# Nanobody substitutions at a strand-rich surface of LptC

A lysine sits on a strand of the bacterial LPS export ABC transporter periplasmic protein LptC, where it meets both an acidic and an aromatic side chain of the starting nanobody. The rest of the site mixes isoleucines, a valine and threonines with other charged residues.

Target sequence: MNNNIMVKKNFFWVFTFLIIVSLSSCGKEKSEKPKISDKKSFPDQAIENFTLTHTNQGEKEWELEADRAEIYKKEGRTIVQKLKIRFYDQGKITSILTAREGELRSPSGDMEVRGDVVVISEKEGITLKTESLKWDTQRKKIVTDGFVRQEKGDTIITGQGLESDPELEKIVIKKNVKVIHKSP

Starting nanobody (VHH): QVQLVESGGGSVQAGGSLRLSCAASGSTFRIYFMGWYRQAPGKQRELVAAIYIEDVTDYADFVKGRFTISRDNAKNTVYLQMNSLKPEDTAVYYCKAKVELLDSDGSFYDYWGQGTQVTVSS

In silico complex, binder last:
């Protein structure tokens, strides 16, 4: 009768998202309306110490860790709290992103993160701060329409809107660009 | 100001272990990165291991599996456990931290420790 509760578990849910390229451009079919009167939105799963790895053509592209994840299967959404993302190129970490919360979209793998967003590339010597950032899986770009602050060495560049590779090698700040030099 | 103080270096025979520590102190700050770099005579300084905010770790290819970086957030201290040391690991080891000064305009600053010698003999 006694159970065996042993497991300190970090539940690893490694979902290999098979991204099947399907060229469907028809409008969305409406979903059937269930006859559920209660509108409470409960997740299908809640996971502590969540980890998700995304690969592309056999190479790790990014890996996400979060303190908590809530999965909403019908909506194709996963909401994560206190997240960190490792971006990879050829098996090496190229940048680290941290944020207060995020939303992943299935099956695309697109992601939006928000709350004290910081991206650090030690290789490029660049630190980027913003309040929200999107990961576009198809274009392999990080983007925002919001205010951004980029630092490299003693140089600060601010502006509105950004598009970049996740390695921060080619950063475009779209408008209201201001260059500031740090005081010693 | 932030000050980094390294300790734990010394001499050891090949195959031995050492544990380096780097403690950060000073005014109010948030640490986004702490890492260990090393420089052998006649060589450029190179990354050994790093730990980012939220305990994200990164290791140079040459040390994966032998060294482990960890952090004690309550003490603002990072550790490098170095096992299976080889003579090629002989170098001065430097701690680096990237911090945000909490009473500033959100700027990040890099700080370096003074270095600690690690010597591994055959």
């Amino acid at each position: 009768m006694n159970n065996n509760i042993m497991v300190k578990k970090n539940f690893f849910w490694v979902f290999t998202f098979l991204i099947i390229v399907s060229l469907s451009s028809c409008g969305k079919e409406k979903s059937e309306k269930p006859k559920i009167s209660d509108k409470k939105s409960f997740p299908d799963q809640a996971i502590e110490n969540f980890t998700l790895t995304h690969t592309n053509q056999g190479e790790k592209e990014w890996e996400l860790e979060a303190d908590r994840a809530e999965i909403y299967k019908k909506e194709g959404r996963t909401i994560v709290q206190k997240l960190k993302i490792r971006f990879y190129d050829q098996g090496k970490i190229t940048s680290i992103l941290t944020a207060r919360e995020g939303e992943l979209r299935s099956p695309s793998g697109d992601m939006e993160v928000r709350g004290d967003v910081v991206v650090i590339s030690e290789k490029e010597g660049i630190t980027l701060k913003t309040e929200s950032l999107k990961w576009d899986t198809q274009r392999k770009k990080i983007v925002t329409d919001g205010f951004v602050r980029q630092e490299k060495g003693d140089t600060i560049i601010t502006g509105q809107g950004l598009e970049s590779d996740p390695e921060l090698e080619k950063i475009v700040i779209k408008k209201n660009v201001k260059v500031i030099h740090k005081s010693p | 100001q932030v000050q980094l103080v390294e300790s734990g270096g010394g001499s050891v025979q090949a195959g031995g272990s050492l544990r380096l520590s780097c403690a950060a102190s000073g005014s109010t700050f948030r640490i986004y990165f702490m890492g260990w770099y090393r420089q052998a005579p006649g060589k450029q300084r190179e990354l050994v291991a790093a730990i980012y905010i939220e305990d994200v770790t990164d290791y140079a290819d040459f040390v994966k599996g032998r060294f482990t970086i960890s952090r004690d957030n309550a003490k603002n201290t990072v550790y490098l456990q170095m096992n299976s040391l080889k003579p090629e690991d002989t170098a001065v080891y430097y701690c680096k931290a990237k911090v945000e000064l909490l009473d500033s305009d959100g700027s990040f600053y890099d700080y370096w420790g003074q270095g600690t010698q690690v010597t591994v003999s055959s």

Nothing here is measured in a lab: the structures are predicted, and each effect is judged by the prediction model's interface score. Numbering is sequential along each chain and follows no antibody scheme.

## 1. G106A

G106A, in the binder's CDR3, leaves computed binding about the same as the start. The glycine only grazes target K129, R149 and E151, and alanine likewise brushes K129 and E151. There seems to be room for a methyl group but little for it to do. The starting design remains the running best.

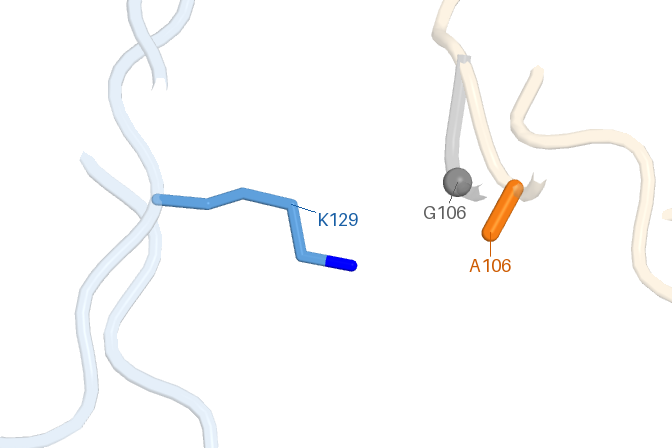
G106A beside target K129, with the old side chain in gray, the new one in orange and the target in blue. The close-ups each come from a single predicted structure, whose polar contacts are dashed; some don't hold up in repeat predictions, and the text doesn't count them.

## 2. F108V

With F108V in CDR3, computed binding goes up sharply. The phenylalanine lies against target T127, K129 and E151, while its backbone hydrogen-bonds to E151 and K182. Valine keeps those backbone bonds and rests against E151 alone. Elsewhere, binder Y32 reaches target T127, and binder G106 gains a backbone hydrogen bond to target K129.

A plausible reading is that the ring crowds this polar patch, and a smaller side chain lets its neighbours settle. The mutant becomes the running best.

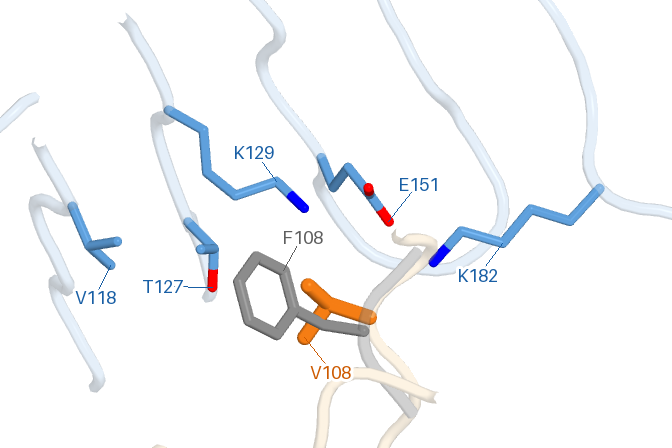
F108V with target V118, T127, K129, E151 and K182.

## 3. E100D

The CDR3 mutant E100D is far inferior to the running best by the score. Both acids form a salt bridge with target K129, but with aspartate, binder Y32 loses target T127 and binder Y109 loses target K182. Aspartate is one methylene shorter, so holding the same bridge may pull the loop out of position. E100 stays.

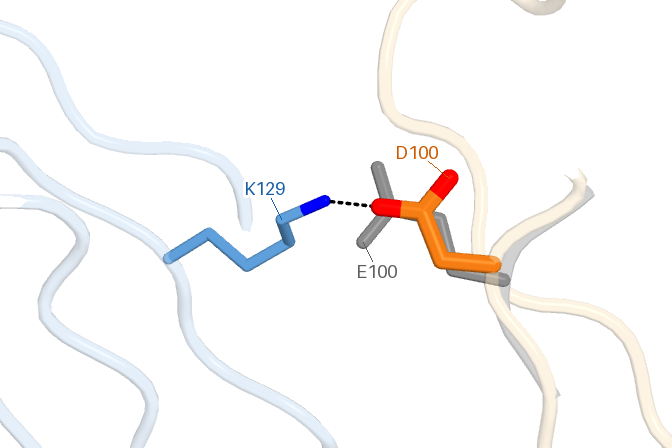
E100D next to target K129.

## 4. I53L

I53L, in CDR2, is predicted to bind better. Isoleucine leans on target T98, whereas leucine meets target V118, a fully nonpolar partner. Binder E54 also gains contact and a salt bridge with target K82, and binder S107 comes against target K182. Moving the side chain's branch away from the backbone probably improves the seating of CDR2. The running best is now I53L/F108V.

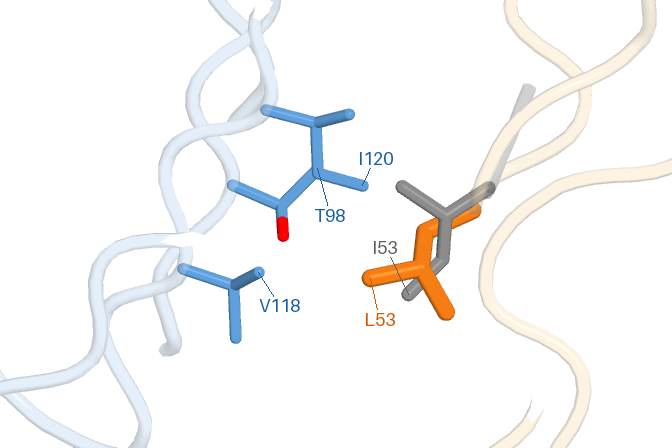
I53L with target T98, V118 and I120.

## 5. L102D

Computed binding goes up with L102D in CDR3. Neither residue has a lasting contact with the target, so direct contacts do not explain the gain. Binder Y32 does trade its contact with target T127 for a hydrogen bond to target K129, which suggests an indirect effect through loop shape or charge. The substitution is carried forward, making the running best I53L/L102D/F108V.

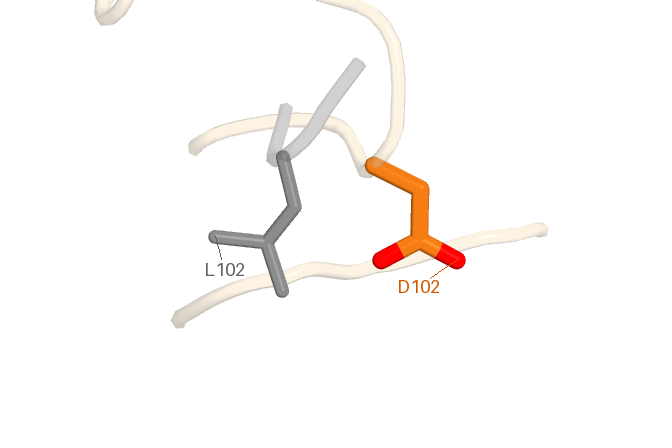
L102D, with no target residue near enough to draw.

## 6. Y32I

Y32I, in CDR1, is inferior by the score. Tyrosine spans target V118, I120 and K129 and hydrogen-bonds to the lysine. Isoleucine retains only I120, although binder L53 picks up target T98. The position appears to suit a side chain that both covers the hydrophobic patch and carries a polar tip to its edge. Y32 is kept.

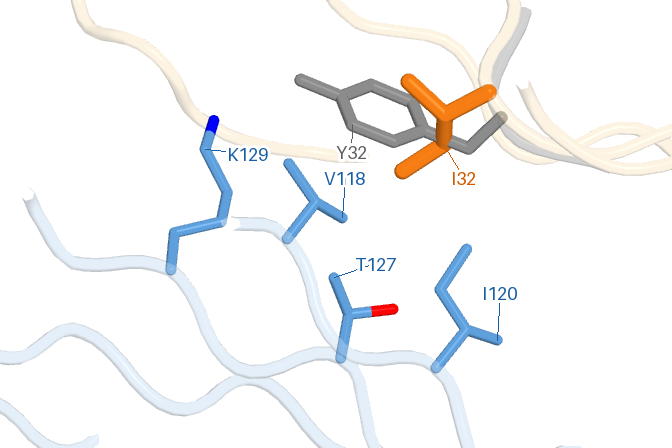
Y32I among target V118, I120, T127 and K129.

## 7. G106K

The CDR3 mutant G106K is predicted to bind worse. The backbone hydrogen bond to target K129 survives, but binder D105 loses its salt bridge with target R149. Binder Y32 also gives up its hydrogen bond to K129 and touches target T127. A long, positive side chain may disturb the loop near these basic target residues, though this mutant cannot separate size from charge. The glycine stays.

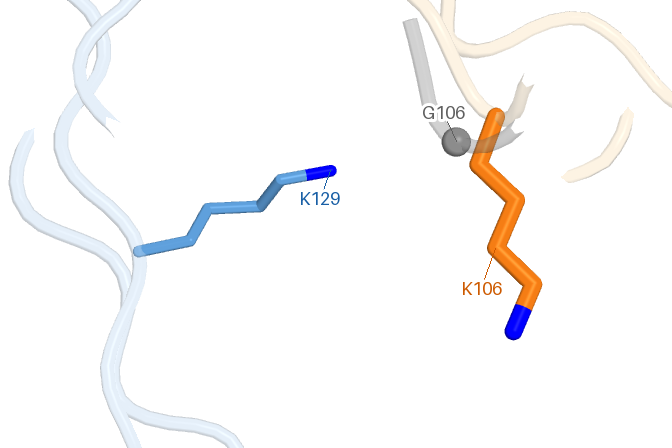
G106K beside target K129.

## 8. R30E

R30E, in CDR1, sends computed binding down steeply. Arginine forms a salt bridge with target D116, while glutamate finds no stable partner. A new contact between binder Y32 and target T127 does not make up for it. The lost charge pair is the likely cause, possibly with added repulsion between the acids. The running best keeps R30.

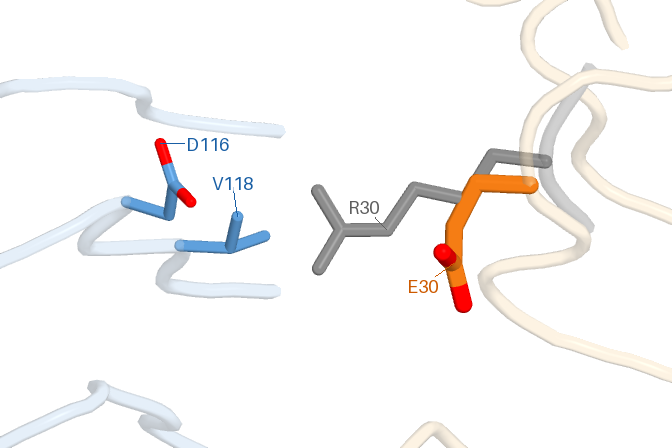
R30E with target D116 and V118.

## 9. L53V

By the score, L53V in CDR2 is far inferior. Valine touches target T98 in place of V118, and binder Y32 loses its hydrogen bond to target K129. The shorter, beta-branched side chain apparently cannot fill the space that leucine occupies, and the effect may spread to CDR1. L53 is retained.

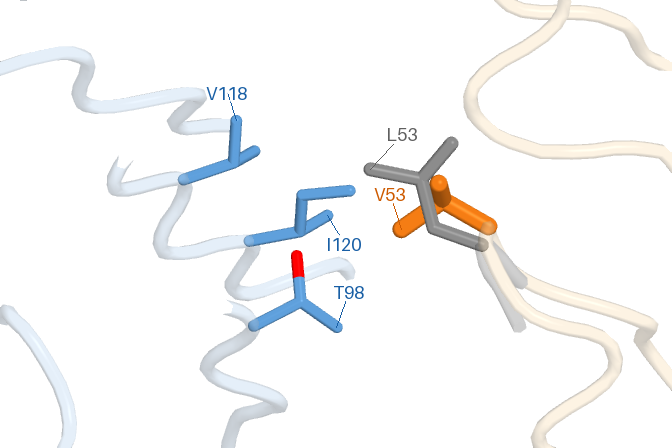
L53V near target T98, V118 and I120.

## 10. D58M

The CDR2 mutant D58M is predicted to bind much worse. Both side chains rest against target I93, but other contacts shift. Binder L53 moves from target V118 to K84, binder D55 gains a salt bridge with that lysine, and binder E54 loses its backbone hydrogen bond to it. In the binder's framework, Y37 no longer presses against target E122.

Methionine might look like a natural partner for an isoleucine, yet here it seems to displace CDR2. The substitution is dropped.

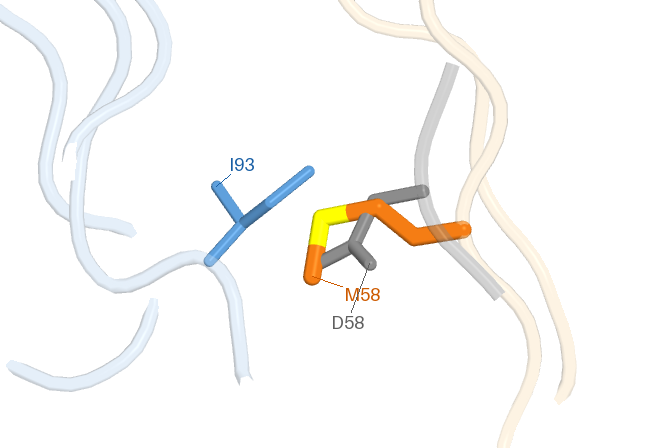
D58M beside target I93.

## 11. L53I

Computed binding goes down with L53I, which restores the starting residue in CDR2. Isoleucine now touches target T98 and I120 as well as V118, but binder E54 no longer lies against target K84, and the bridge from binder D105 to target R149 is lost. Touching more residues evidently need not mean a better fit. Together with the valine result, this suggests that beta-branching suits the position poorly. Leucine stays.

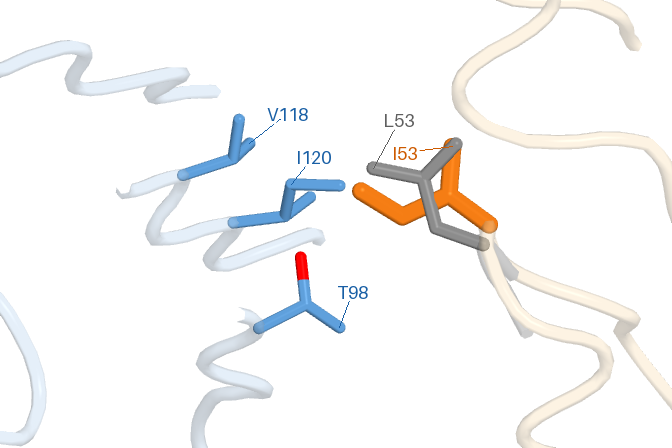
L53I with target T98, V118 and I120.

## 12. V108E

V108E, in CDR3, is inferior by the score. Glutamate keeps the backbone bonds to target E151 and K182, and adds a hydrogen bond to T127 and a salt bridge with K129. It also brings its negative charge close to that of E151. Target R149 loses its salt bridge with binder D105 and its hydrogen bond with binder S107, gaining a backbone bond with binder G106. Repulsion and this rearrangement probably outweigh the new polar contacts, and V108 is kept.

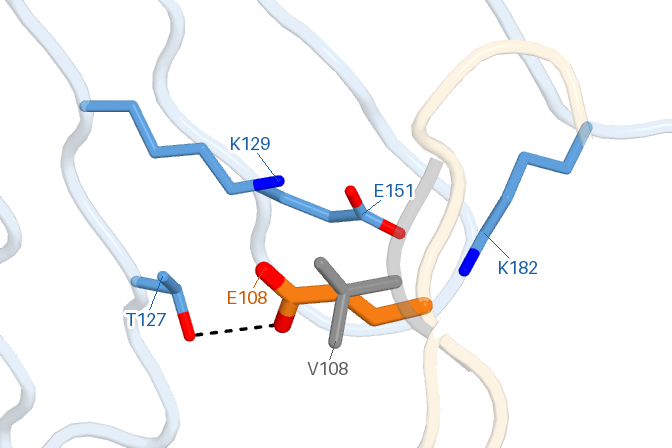
V108E among target T127, K129, E151 and K182.

## 13. R30S

With R30S in CDR1, the nanobody is predicted to bind far worse. The salt bridge with target D116 disappears, serine makes no persistent contact, and no other contact changes. Since a neutral residue is also very costly, losing the arginine seems sufficient to explain both results at this position without invoking repulsion. The running best is unchanged.

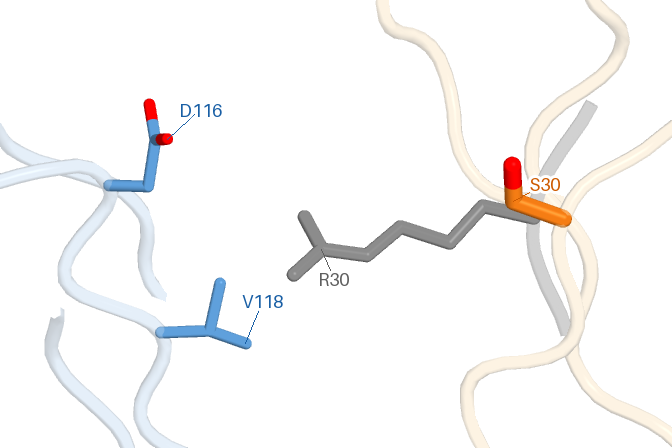
R30S with target D116 and V118.

## 14. V108F

V108F returns the starting residue to CDR3, and computed binding goes down by a wide margin. The ring again lies across target T127, K129 and E151, with its backbone bonds intact. Binder Y32 and G106 both lose their hydrogen bonds to K129, and binder L53 slips from target V118 to T98. This supports the idea that the ring interferes with other residues' access to the lysine. Valine stays.

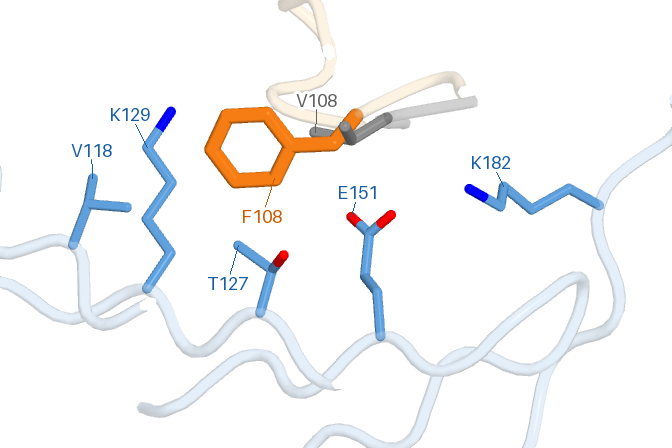
V108F with target V118, T127, K129, E151 and K182.

## 15. V56L

The CDR2 mutant V56L is far inferior by the score. Leucine meets the same target residues as valine, K84, R86 and I96, and nothing changes elsewhere, so the contacts leave the drop unexplained. The space may simply fit the smaller side chain closely. V56 is retained.

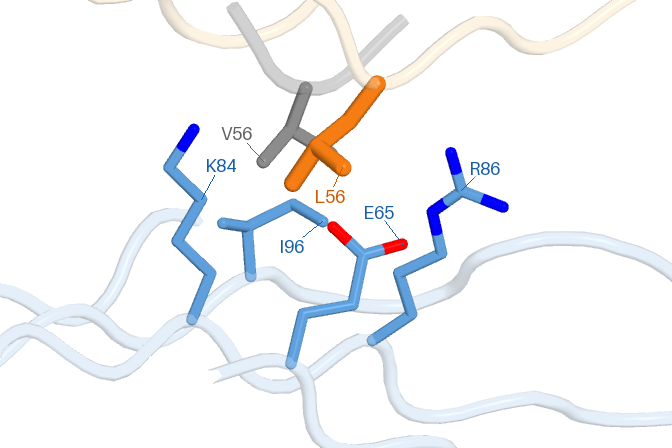
V56L with target E65, K84, R86 and I96.

## 16. V108L

V108L, in CDR3, is about level with the running best by the score. Leucine preserves the backbone bonds to target E151 and K182 and touches T127 as well as E151. Binder D105 loses its bridge to target R149, and binder G106 loses its backbone bond to target K129, so neither loss always brings a net penalty. The position seems to tolerate a larger aliphatic group more readily than a ring or an acid. The running best keeps valine.

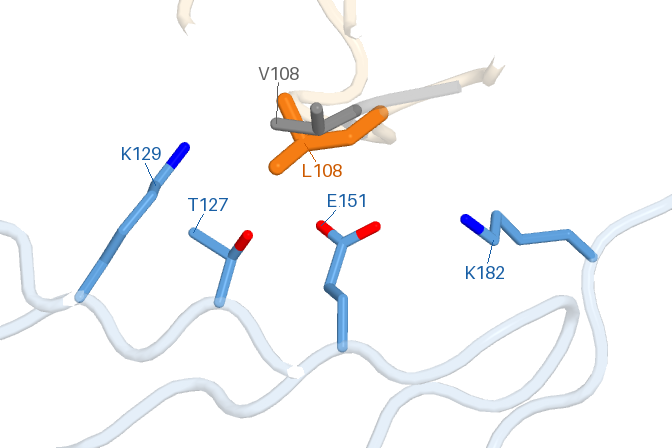
V108L near target T127, K129, E151 and K182.

## 17. G106L

G106L, in CDR3, is predicted to bind worse. As with lysine, the backbone bond to target K129 persists while binder D105 loses its salt bridge with target R149. Leucine is uncharged, so bulk is the likelier shared cause, consistent with the tolerance of small alanine in the starting design. The substitution is not carried forward.

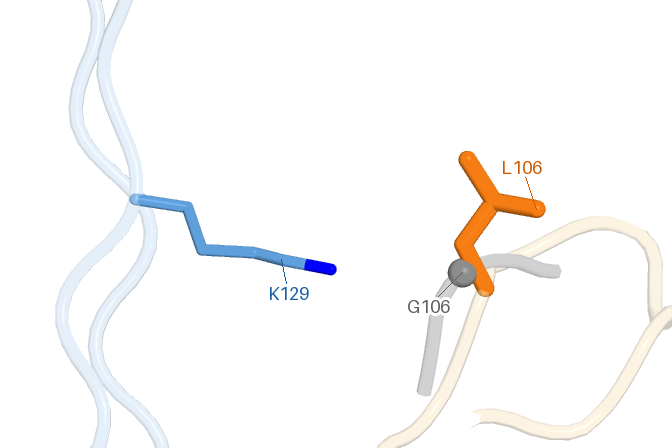
G106L beside target K129.

## The final design

The best design overall is I53L/L102D/F108V. It is predicted to bind far better than the start, and its interface is modelled with confidence.

Final sequence: QVQLVESGGGSVQAGGSLRLSCAASGSTFRIYFMGWYRQAPGKQRELVAAIYLEDVTDYADFVKGRFTISRDNAKNTVYLQMNSLKPEDTAVYYCKAKVELDDSDGSVYDYWGQGTQVTVSS

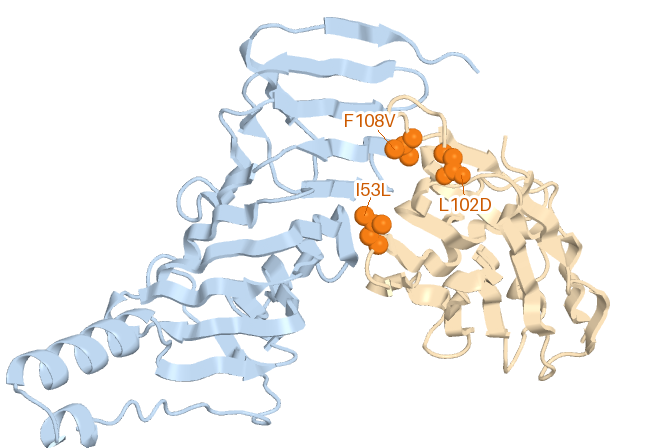
The whole final complex, with the target in pale blue, the binder in pale orange and the side chains of I53L/L102D/F108V as orange spheres.

## What this target wants from a binder

The predictions favor closely fitted cover for the target's hydrophobic strand residues: binder Y32 over V118 and I120, binder L53 against V118, and binder V56 by I96. Shape matters, since even isoleucine or valine at 53, or leucine at 56, lowers computed binding.

Around that patch they favor complementary charges with enough reach, especially binder R30 for target D116 and binder E100 for target K129. That lysine also hydrogen-bonds with binder Y32 and the backbone of binder G106. Binder E54, D61, K96 and D105 pair with target K82, K92, E122 and R149 respectively, though no substitution tests them directly.

In CDR3, the predictions favor valine or leucine at 108, where the backbone bonds to target E151 and K182, and a very small residue at 106. They also prefer aspartate to leucine at 102, apparently for indirect reasons. They disfavor phenylalanine or glutamate at 108, bulk at 106, a shorter acid at 100, methionine in place of D58, isoleucine in place of Y32, and the loss of R30.